Fitting an antibody to a charged surface on a DUF2442 protein

A surface that mixes acidic side chains with aromatic rings and small nonpolar groups poses a chemical problem. Its charges are already well served by water, so a binder must repay whatever hydration it strips away while also fitting the uncharged parts. The site considered here, on a DUF2442 domain-containing protein from Alphaproteobacteria, was of this kind, and the binder was an antibody Fv.

Target sequence: MSISAESVRFDQDQMWVSLSDGRVLGVPLAWFPRLMGASQAEREAVEISAFGLHWEGLDEDVSVAGLLSGRGDAGGIGGEAA

Starting antibody: VH: QVQLQESGPGLVEPSGTLSLTCAVSGGSISSEYKWTWVRQTPGTGLEWIGEIRHRGRTKYNPSLKSRVTISVDKSKNQFSLKLSSVIAADTAAYYCARRERTRYGFQYWGQGTLVTVSS VL: DIQMTQSPSSLSASVGDRVSITCRASQNIYNYLNWYQQKPGKAPKLLINAASSLESGVPSRVSGSGSGTDFTLTISSLQSEDFATYYCQQTYSTPRTFGQGTKVEIK

A model of the two together, with the target as the first chain:
């Protein structure tokens, strides 16, 4: 019964993540340097899983749970806070 | 609790193939993780060899890419390392490790196994 | 490849001392930096994730700071179990690379 991403789209400053509960989450690309520095084609090459968004070509992974719990530079904080 | 255990021959002849298996218990090889090999010598320190995800996609250290193959066998809950054409400099302790894809660091490591390349 | 350079290579210290270990990356790696502790005959143990996030079970006397190219691991009051070798690791790009290590020895 966890919330997951269903789709994502990009503008020049943000990505917009559509969630399974109907919300759309706006996320600054600046939070993820590898996404911020990427081309539109590289950003759109995303794999969506039950737990997050994955860019194998950019070596970047974003946790949906991490986005929902808070933010900032939320990359690398996926599972459990220290 | 997940545990990782390396196994394989501890002695390999020069020009042969180093072959190791990492058995995973207390958890499964799944889409949440990257599965990693790292080696260590007193002279070269810790060196990342490469990583694999559960469906087989790999990334390798360019320094080893021509000689390395990492593979996964989900039915056995194992992943493996093959390093061909070994030389004395490949003598090292070899570790397997697991990284949660949404984290940076490697949280779980095997105990390590020493592999010696000697004639 | 991104080179990681640690300083010092070794240090001698006593229980209760404050020690700091630095790690410099050859280019901007933002906060994609981890710290590990390793004792003889054992695998590395993750201490710090993402430059400053303390892993579960790691004592609060251990801390990490920095971003970009310069990072510091600090142990505020050294205990007997802290004598080990410490490694930084960048995960901004492949290959993932480690610093050469800093051995912390009892004086």
């Amino acid at each position: 019964m966890s919330i997951s991403a269903e789709s994502v789209r990009f503008d020049q400053d943000q990505m917009w993540v559509s969630l399974s509960d109907g919300r759309v989450l706006g996320v600054p690309l600046a939070w993820f340097p590898r996404l911020m520095g990427a081309s539109q084609a590289e950003r759109e090459a995303v794999e969506i899983s039950a737990f997050g968004l994955h860019w194998e070509g950019l070596d970047e992974d974003v946790s949906v749970a991490g986005l929902l719990s808070g933010r900032g530079d939320a990359g690398g904080i996926g599972g459990e806070a220290a | 609790q997940v545990q990782l255990q390396e196994s394989g021959p501890g002695l390999v002849e020069p020009s042969g193939t180093l072959s190791l298996t990492c058995a995973v218990s207390g958890g499964s090889i799944s889409s949440e993780y990257k599965w990693t090999w790292v080696r260590q010598t007193p002279g070269t320190g810790l060196e990342w060899i490469g990583e694999i995800r559960h469906r087989g996609r790999t990334k390798y250290n360019p320094s080893l890419k021509s000689r390395v193959t990492i593979s996964v066998d989900k039915s056995k809950n194992q992943f493996s390392l093959k390093l061909s054409s070994v030389i004395a400099a490949d003598t090292a302790a070899y570790y397997c490790a697991r990284r949660e894809r949404t984290r940076y660091g490697f949280q779980y490591w095997g105990q390590g196994t020493l592999v010696t390349v000697s004639s | 490849d991104i080179q990681m350079t640690q300083s010092p290579s070794s240090l001698s210290a006593s229980v209760g001392d404050r020690v700091s270990i630095t790690c410099r990356a050859s280019q901007n790696i933002y906060n994609y930096l981890n710290w590990y502790q390793q004792k003889p005959g054992k695998a590395p143990k993750l201490l710090i994730n993402a430059a400053s996030s303390l892993e579960s079970g790691v004592p609060s006397r251990v801390s990490g700071s920095g971003s970009g190219t310069d990072f510091t691991l600090t142990i505020s009051s050294l205990q007997s179990e802290d004598f080990a070798t410490y490694y930084c690791q960048q995960t901004y790009s492949t290959p993932r690379t480690f610093g050469q290590g800093t051995k912390v020895e009892i004086k």

Residues are numbered sequentially along each chain, not by an antibody scheme. Each candidate was compared with the parent, meaning the best design up to that point. All structures and outcomes came from computational prediction, and none was measured in an experiment.

The first candidate combined heavy-chain K59D and R101K with light-chain L54I, and predicted binding was about the same. Heavy-chain position 59 lost its salt bridges to target E56 and D59, and position 101 lost those to target E47, E56 and D61. The new isoleucine only grazed target E80. The pose shifted, and heavy-chain Y104 gained a hydrogen bond to target E60, so the lost bridges may have been either compensated or worth little.

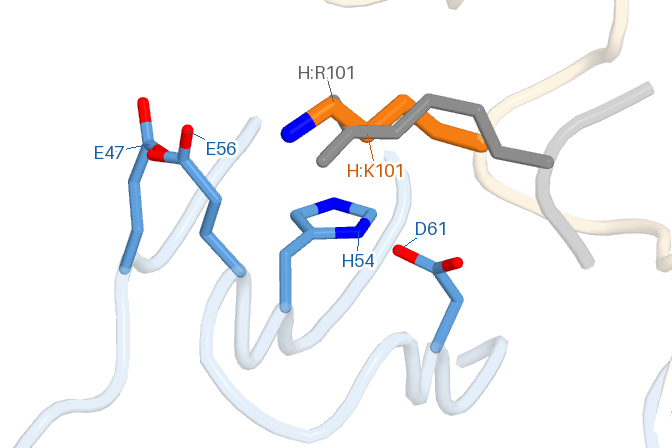
Heavy-chain R101K is shown with target E47, H54, E56 and D61, with the old side chain gray, the new one orange and target residues blue. Each close-up shows one of several predicted models, with close polar atoms joined by dashes; the text goes by what most predictions agree on, which may be fewer bonds.

Heavy-chain T102G with light-chain Y30F and T91Q left predicted binding essentially unchanged. The threonine had rested on target D61, V62 and S63, whereas glycine, in a shifted pose, made a backbone hydrogen bond to target G78. The light-chain replacements preserved the packing on target P33 and the backbone hydrogen bond to target R34. The starting design remained the parent.

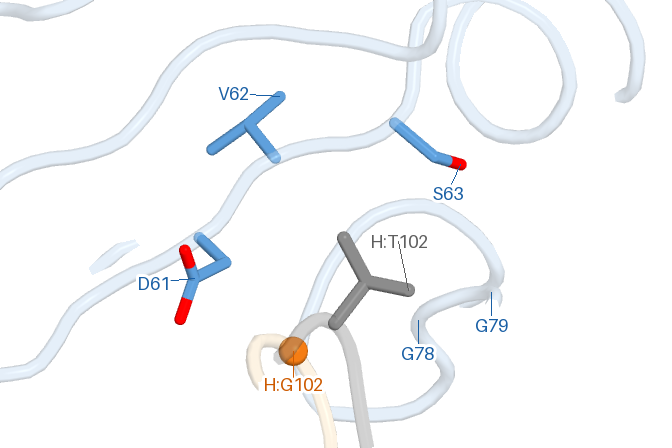
Heavy-chain T102G is shown with target D61, V62, S63 and G78.

With light-chain N31Y and Y92F, the antibody was predicted to bind more tightly. The asparagine had made no lasting contact, but tyrosine reached the backbone of target W31 with a hydrogen bond and lay against target P33 and I77. Light-chain F92 met target R34 just as its predecessor had. The new contacts suggest that N31Y mattered more, although it was not tested alone. Both substitutions were carried forward.

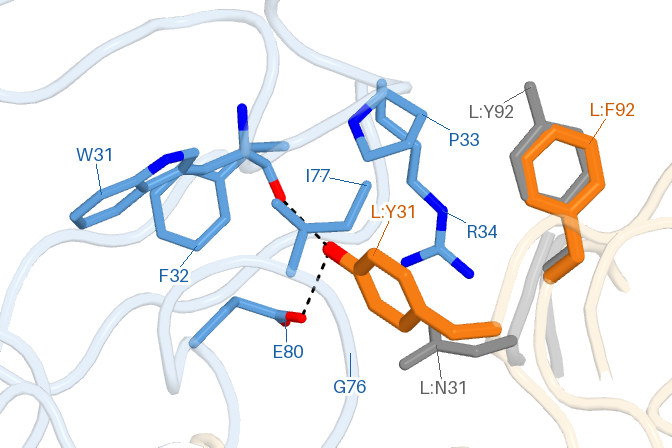
Light-chain N31Y and Y92F appear beside target W31, P33, R34 and I77.

Heavy-chain T102F, made alone, strengthened predicted binding. Where threonine had touched target D61 and S63, phenylalanine also reached F51, G52, H54, V62 and E80. A broad, nonpolar ring can cover aromatic neighbours and backbone without burying a polar group of its own, which probably suited this patch. Nearby salt bridges changed partners too, but the gain traced to this substitution, and the candidate became the parent.

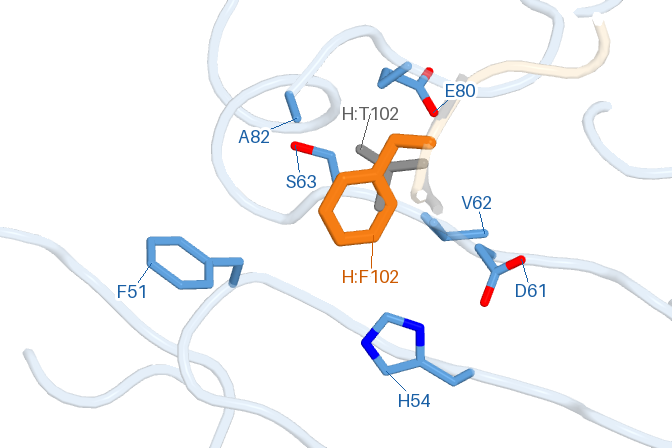
Heavy-chain T102F is shown among target F51, H54, D61, V62, S63 and E80.

Heavy-chain F102H with light-chain Y31H and Y32E made predicted binding much weaker. The pose moved, and heavy-chain H102 packed against only target S63 and G79. Light-chain H31 turned from target W31 and P33 to D73. Light-chain E32 formed a salt bridge with target R34, but gave up the tyrosine's packing and placed negative charge near target E60 and D73. Any of these changes could have contributed.

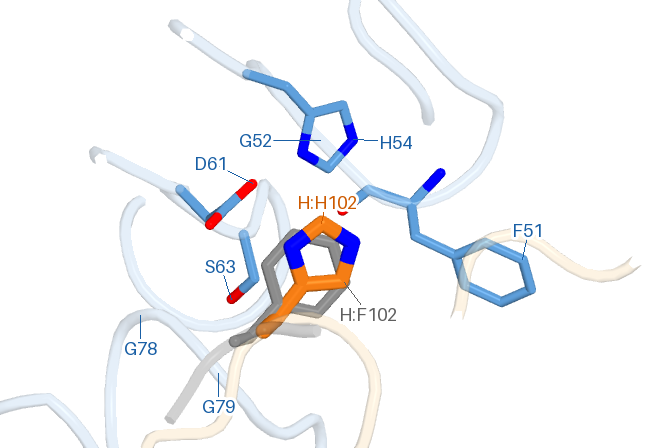
Heavy-chain F102H is shown with target F51, H54, S63 and G79.

A candidate carrying heavy-chain F102Q and Y104I and light-chain Y32R was predicted to bind far more weakly. In the altered pose, glutamine retained little of the ring's packing, and isoleucine could not replace the tyrosine's hydrogen bond to target E60. The arginine paired with that glutamate but also sat near the positive target R34. With opposite charges so close by, light-chain position 32 seemed a poor place for a charge of either sign.

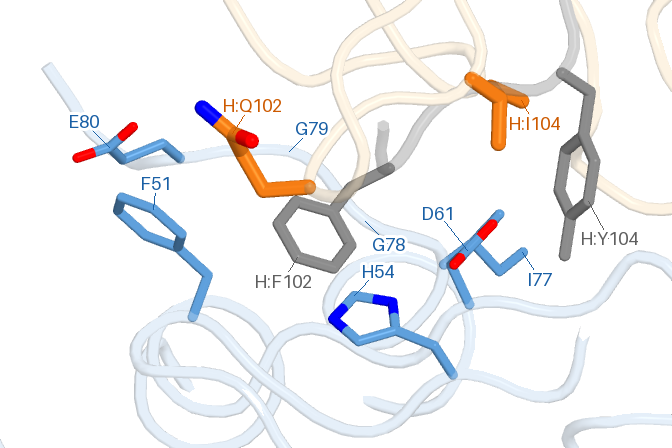
Heavy-chain F102Q and Y104I appear with target F51, H54, I77 and G79.

Predicted binding fell sharply with heavy-chain F102P and light-chain Y31N.

Hmm.Proline rested only on target S63, and the restored asparagine lost the tyrosine's hold on target W31, P33 and A74. As the pose shifted, heavy-chain R101 regained a salt bridge to target D61, apparently too little to offset the loss of both rings.

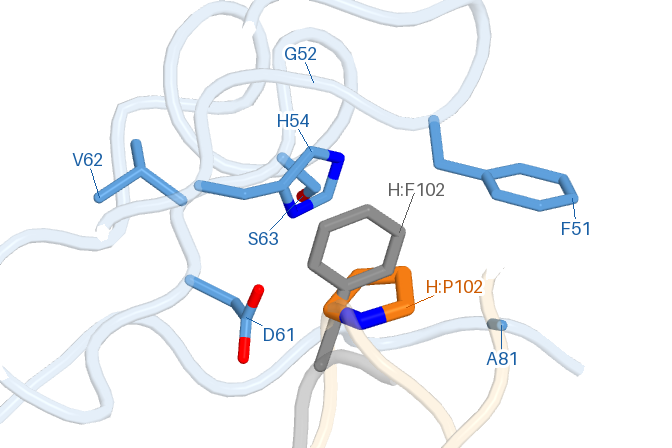
Heavy-chain F102P is shown with target F51, H54, V62 and S63.

When heavy-chain K34R, F102S and R103Y were combined, predicted binding was much weaker. The new arginine kept the salt bridge to target D61, and position 103 went from marginal contact to none. Serine exchanged the ring's broad packing for a hydrogen bond to target S63, and the pose changed. That exchange was the likeliest cause.

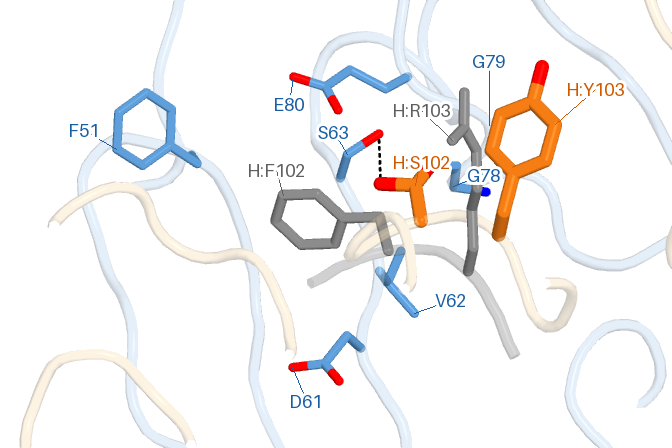
Heavy-chain F102S and R103Y appear with target F51, D61, S63 and E80.

Light-chain Y31W, S52L and T91Q weakened predicted binding. Tryptophan still lay against target P33 but lacked the hydrogen bond to the backbone of target W31. Light-chain position 52 stayed out of contact, and position 91 kept its backbone bond to target R34. The tyrosine's hydroxyl may therefore have supplied something that a larger ring could not.

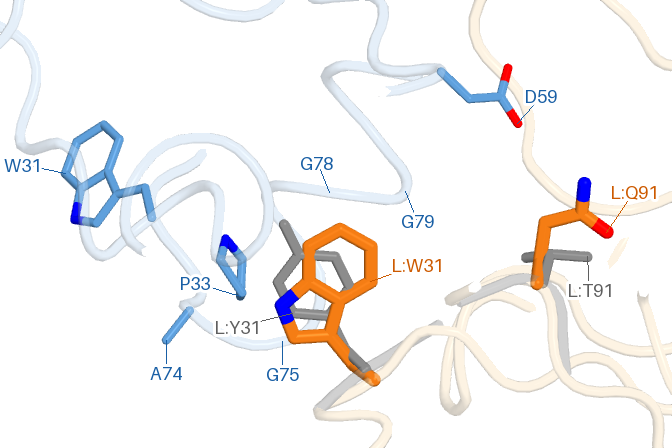
Light-chain Y31W and T91Q are shown with target W31, P33, D59 and A74.

The candidate with heavy-chain R53Y and F102P was predicted to bind more weakly. Tyrosine replaced salt bridges to target E56 and D59 with a hydrogen bond to E47 and packing on E47, H54 and E56. Proline lay along target S63 and G78 to E80, but no longer reached F51 or H54. An aromatic ring added elsewhere did not rescue the design.

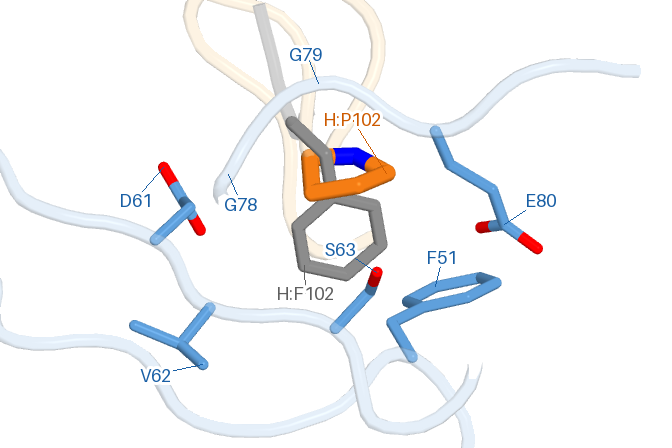
Heavy-chain F102P is shown with target F51, S63, G78, G79 and E80.

Heavy-chain R101H with light-chain A50N and F92E gave far weaker predicted binding. In the parent, the arginine and alanine had little or no contact, while light-chain F92 lay against target R34. The candidate could not be placed reliably on the target, so there were no new contacts to explain the result.

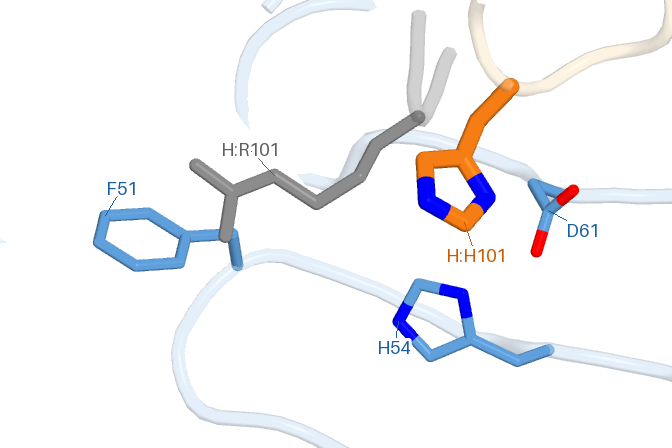
Heavy-chain R101H, laid onto the parent's pose, is shown with target F51, H54 and D61.

For heavy-chain R57T and K59F together with light-chain R96K, predicted binding was stronger. Threonine replaced a salt bridge to target E56 with a hydrogen bond, and the phenylalanine only brushed that residue. Light-chain K96 kept the salt bridge to target D59 without the arginine's close approach to target R34. Relief of that repulsion was a plausible reason, though no substitution was isolated. All three passed into the new parent.

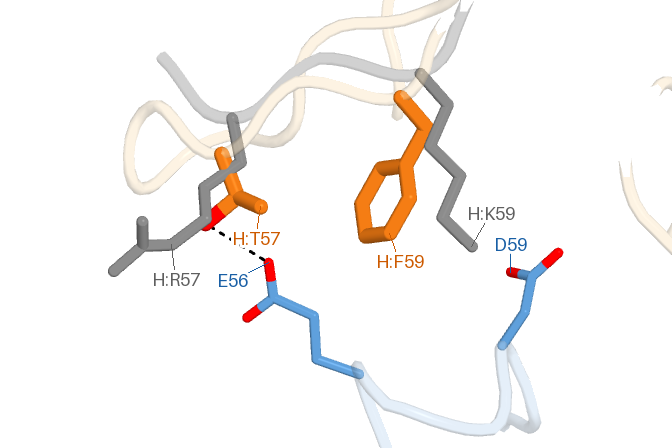
Heavy-chain R57T and K59F appear beside target E56 and D59.

Heavy-chain Y104L and light-chain S52T made no appreciable difference to predicted binding and were not kept. Leucine gave up the tyrosine's hydrogen bond to target E60 and its packing on E60 and G78, while light-chain position 52 remained away from the target. An attractive-looking hydrogen bond thus appeared dispensable, perhaps because water served the glutamate equally well.

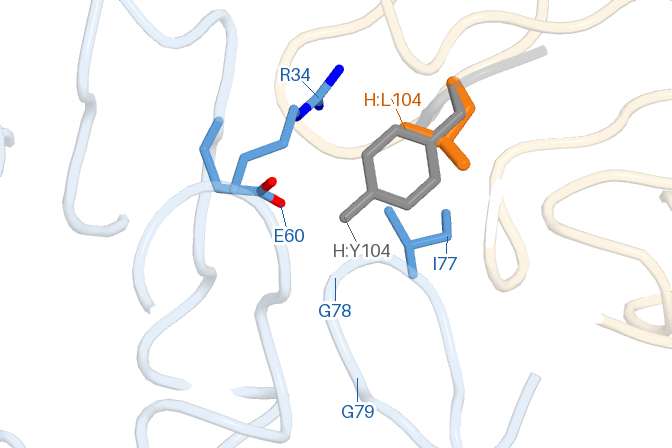
Heavy-chain Y104L is shown with target R34, E60, I77 and G78.

Pairing heavy-chain Y104F with light-chain Y32Q greatly weakened predicted binding. Both positions lost their hydrogen bonds to target E60, and glutamine did not reproduce the packing on target P33 and R34. The pose shifted, and neighbouring light-chain Y30 and Y31 lost contacts too. Since leucine had been tolerated at heavy-chain position 104, the loss of light-chain Y32 was the stronger suspect.

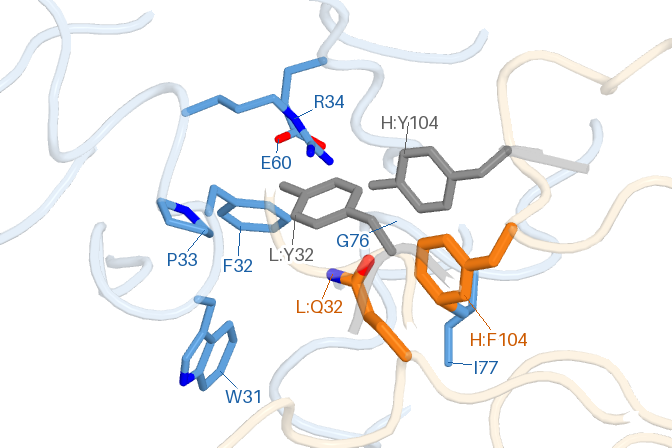
Heavy-chain Y104F and light-chain Y32Q appear with target W31, P33, R34 and E60.

Heavy-chain R55K alone left predicted binding about level with the parent's. Lysine made the same salt bridge to target E47 as arginine, suggesting that either positive group would serve. The parent was retained.

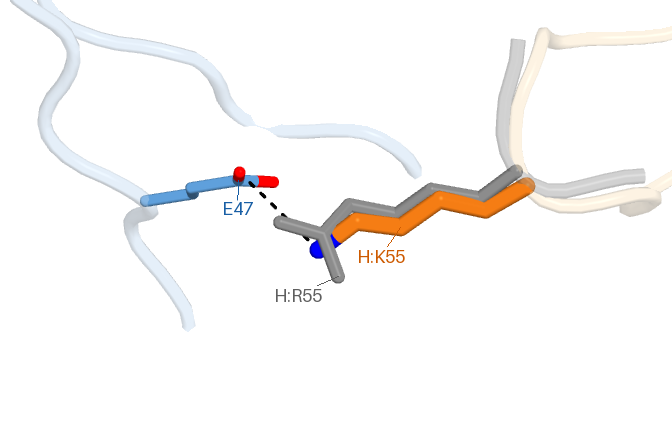
Heavy-chain R55K is shown with target E47.

With light-chain Y30K and N49S, the antibody was predicted to bind much more weakly. Lysine still touched target P33, and framework position 49 lost only glancing contacts with target G75 and G79. These local changes hardly explained so large an effect. It may have been indirect, since heavy-chain F102 lost its packing on target G52 and its backbone hydrogen bond to target G79.

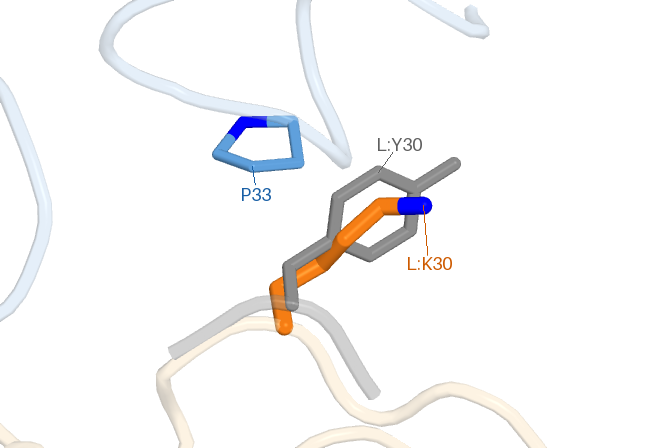
Light-chain Y30K is shown with target P33.

Heavy-chain F102G with light-chain Y31N and F92L produced far weaker predicted binding. Glycine had no side chain to cover the patch around target F51 and H54, and asparagine let go of target W31 and P33. Leucine kept the backbone hydrogen bond to target R34 but not the packing. The pose moved, and the cost could not be apportioned among the missing rings.

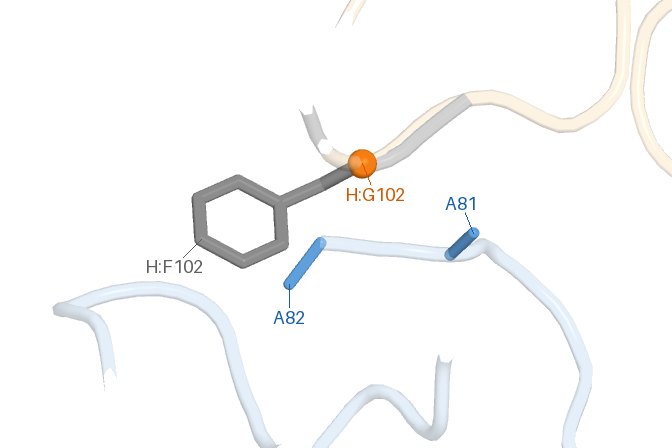
Heavy-chain F102G is shown with target A81 and A82, with the parent laid onto the candidate's pose.

After heavy-chain R55I and F102N, predicted binding was weaker. Isoleucine lost the salt bridge to target E47. Asparagine only skimmed the target, without the phenylalanine's packing or its backbone hydrogen bonds to target G79 and E80. Either loss could have mattered.

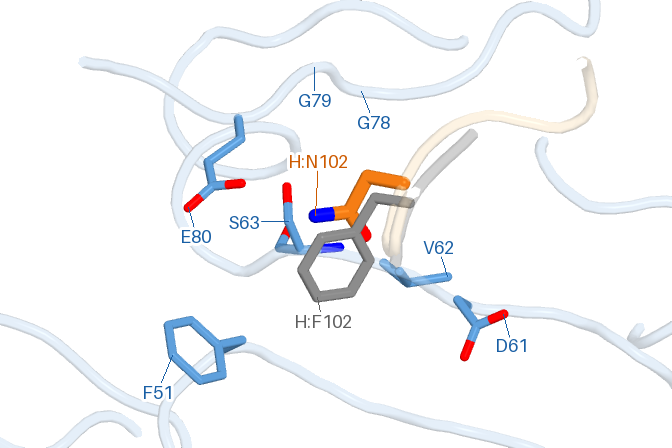
Heavy-chain F102N is shown with target F51, D61, S63, G79 and E80.

The best design overall carried heavy-chain R57T, K59F and T102F with light-chain N31Y, Y92F and R96K. It was predicted to bind far more tightly than the starting antibody, and its interface was modelled with confidence.

Final antibody: VH: QVQLQESGPGLVEPSGTLSLTCAVSGGSISSEYKWTWVRQTPGTGLEWIGEIRHRGTTFYNPSLKSRVTISVDKSKNQFSLKLSSVIAADTAAYYCARRERFRYGFQYWGQGTLVTVSS VL: DIQMTQSPSSLSASVGDRVSITCRASQNIYYYLNWYQQKPGKAPKLLINAASSLESGVPSRVSGSGSGTDFTLTISSLQSEDFATYYCQQTFSTPKTFGQGTKVEIK

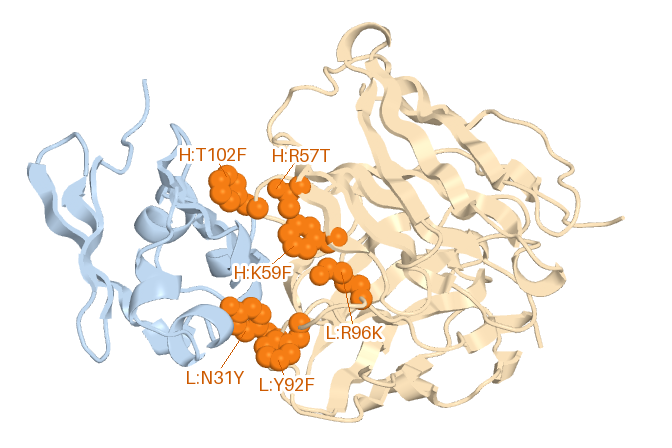
The whole final complex is shown with the target pale blue, the antibody pale orange and the side chains that differ from the start as orange spheres.

For this target, the predictions favored aromatic side chains in two places. One was heavy-chain position 102 in CDR-H3, where phenylalanine covered target F51, G52, H54 and D61 to S63. Every candidate that replaced it fared worse, though always with other substitutions present. The other was the light-chain cluster around target P33 and R34, with tyrosines at positions 31 and 32 for both packing and hydrogen bonding, and either tyrosine or phenylalanine at 30 and 92.

Around these, the favored design kept positive partners for the target's acids, including heavy-chain K34, R53 and R99 and light-chain K96 near target D59, and a basic residue at heavy-chain position 55 near target E47. Some salt bridges could be traded without apparent cost, as could the hydrogen bond from heavy-chain Y104. The predictions argued against small or polar residues at heavy-chain position 102, against charges in the light-chain aromatic cluster, and against giving up a well-packed ring for a new salt bridge.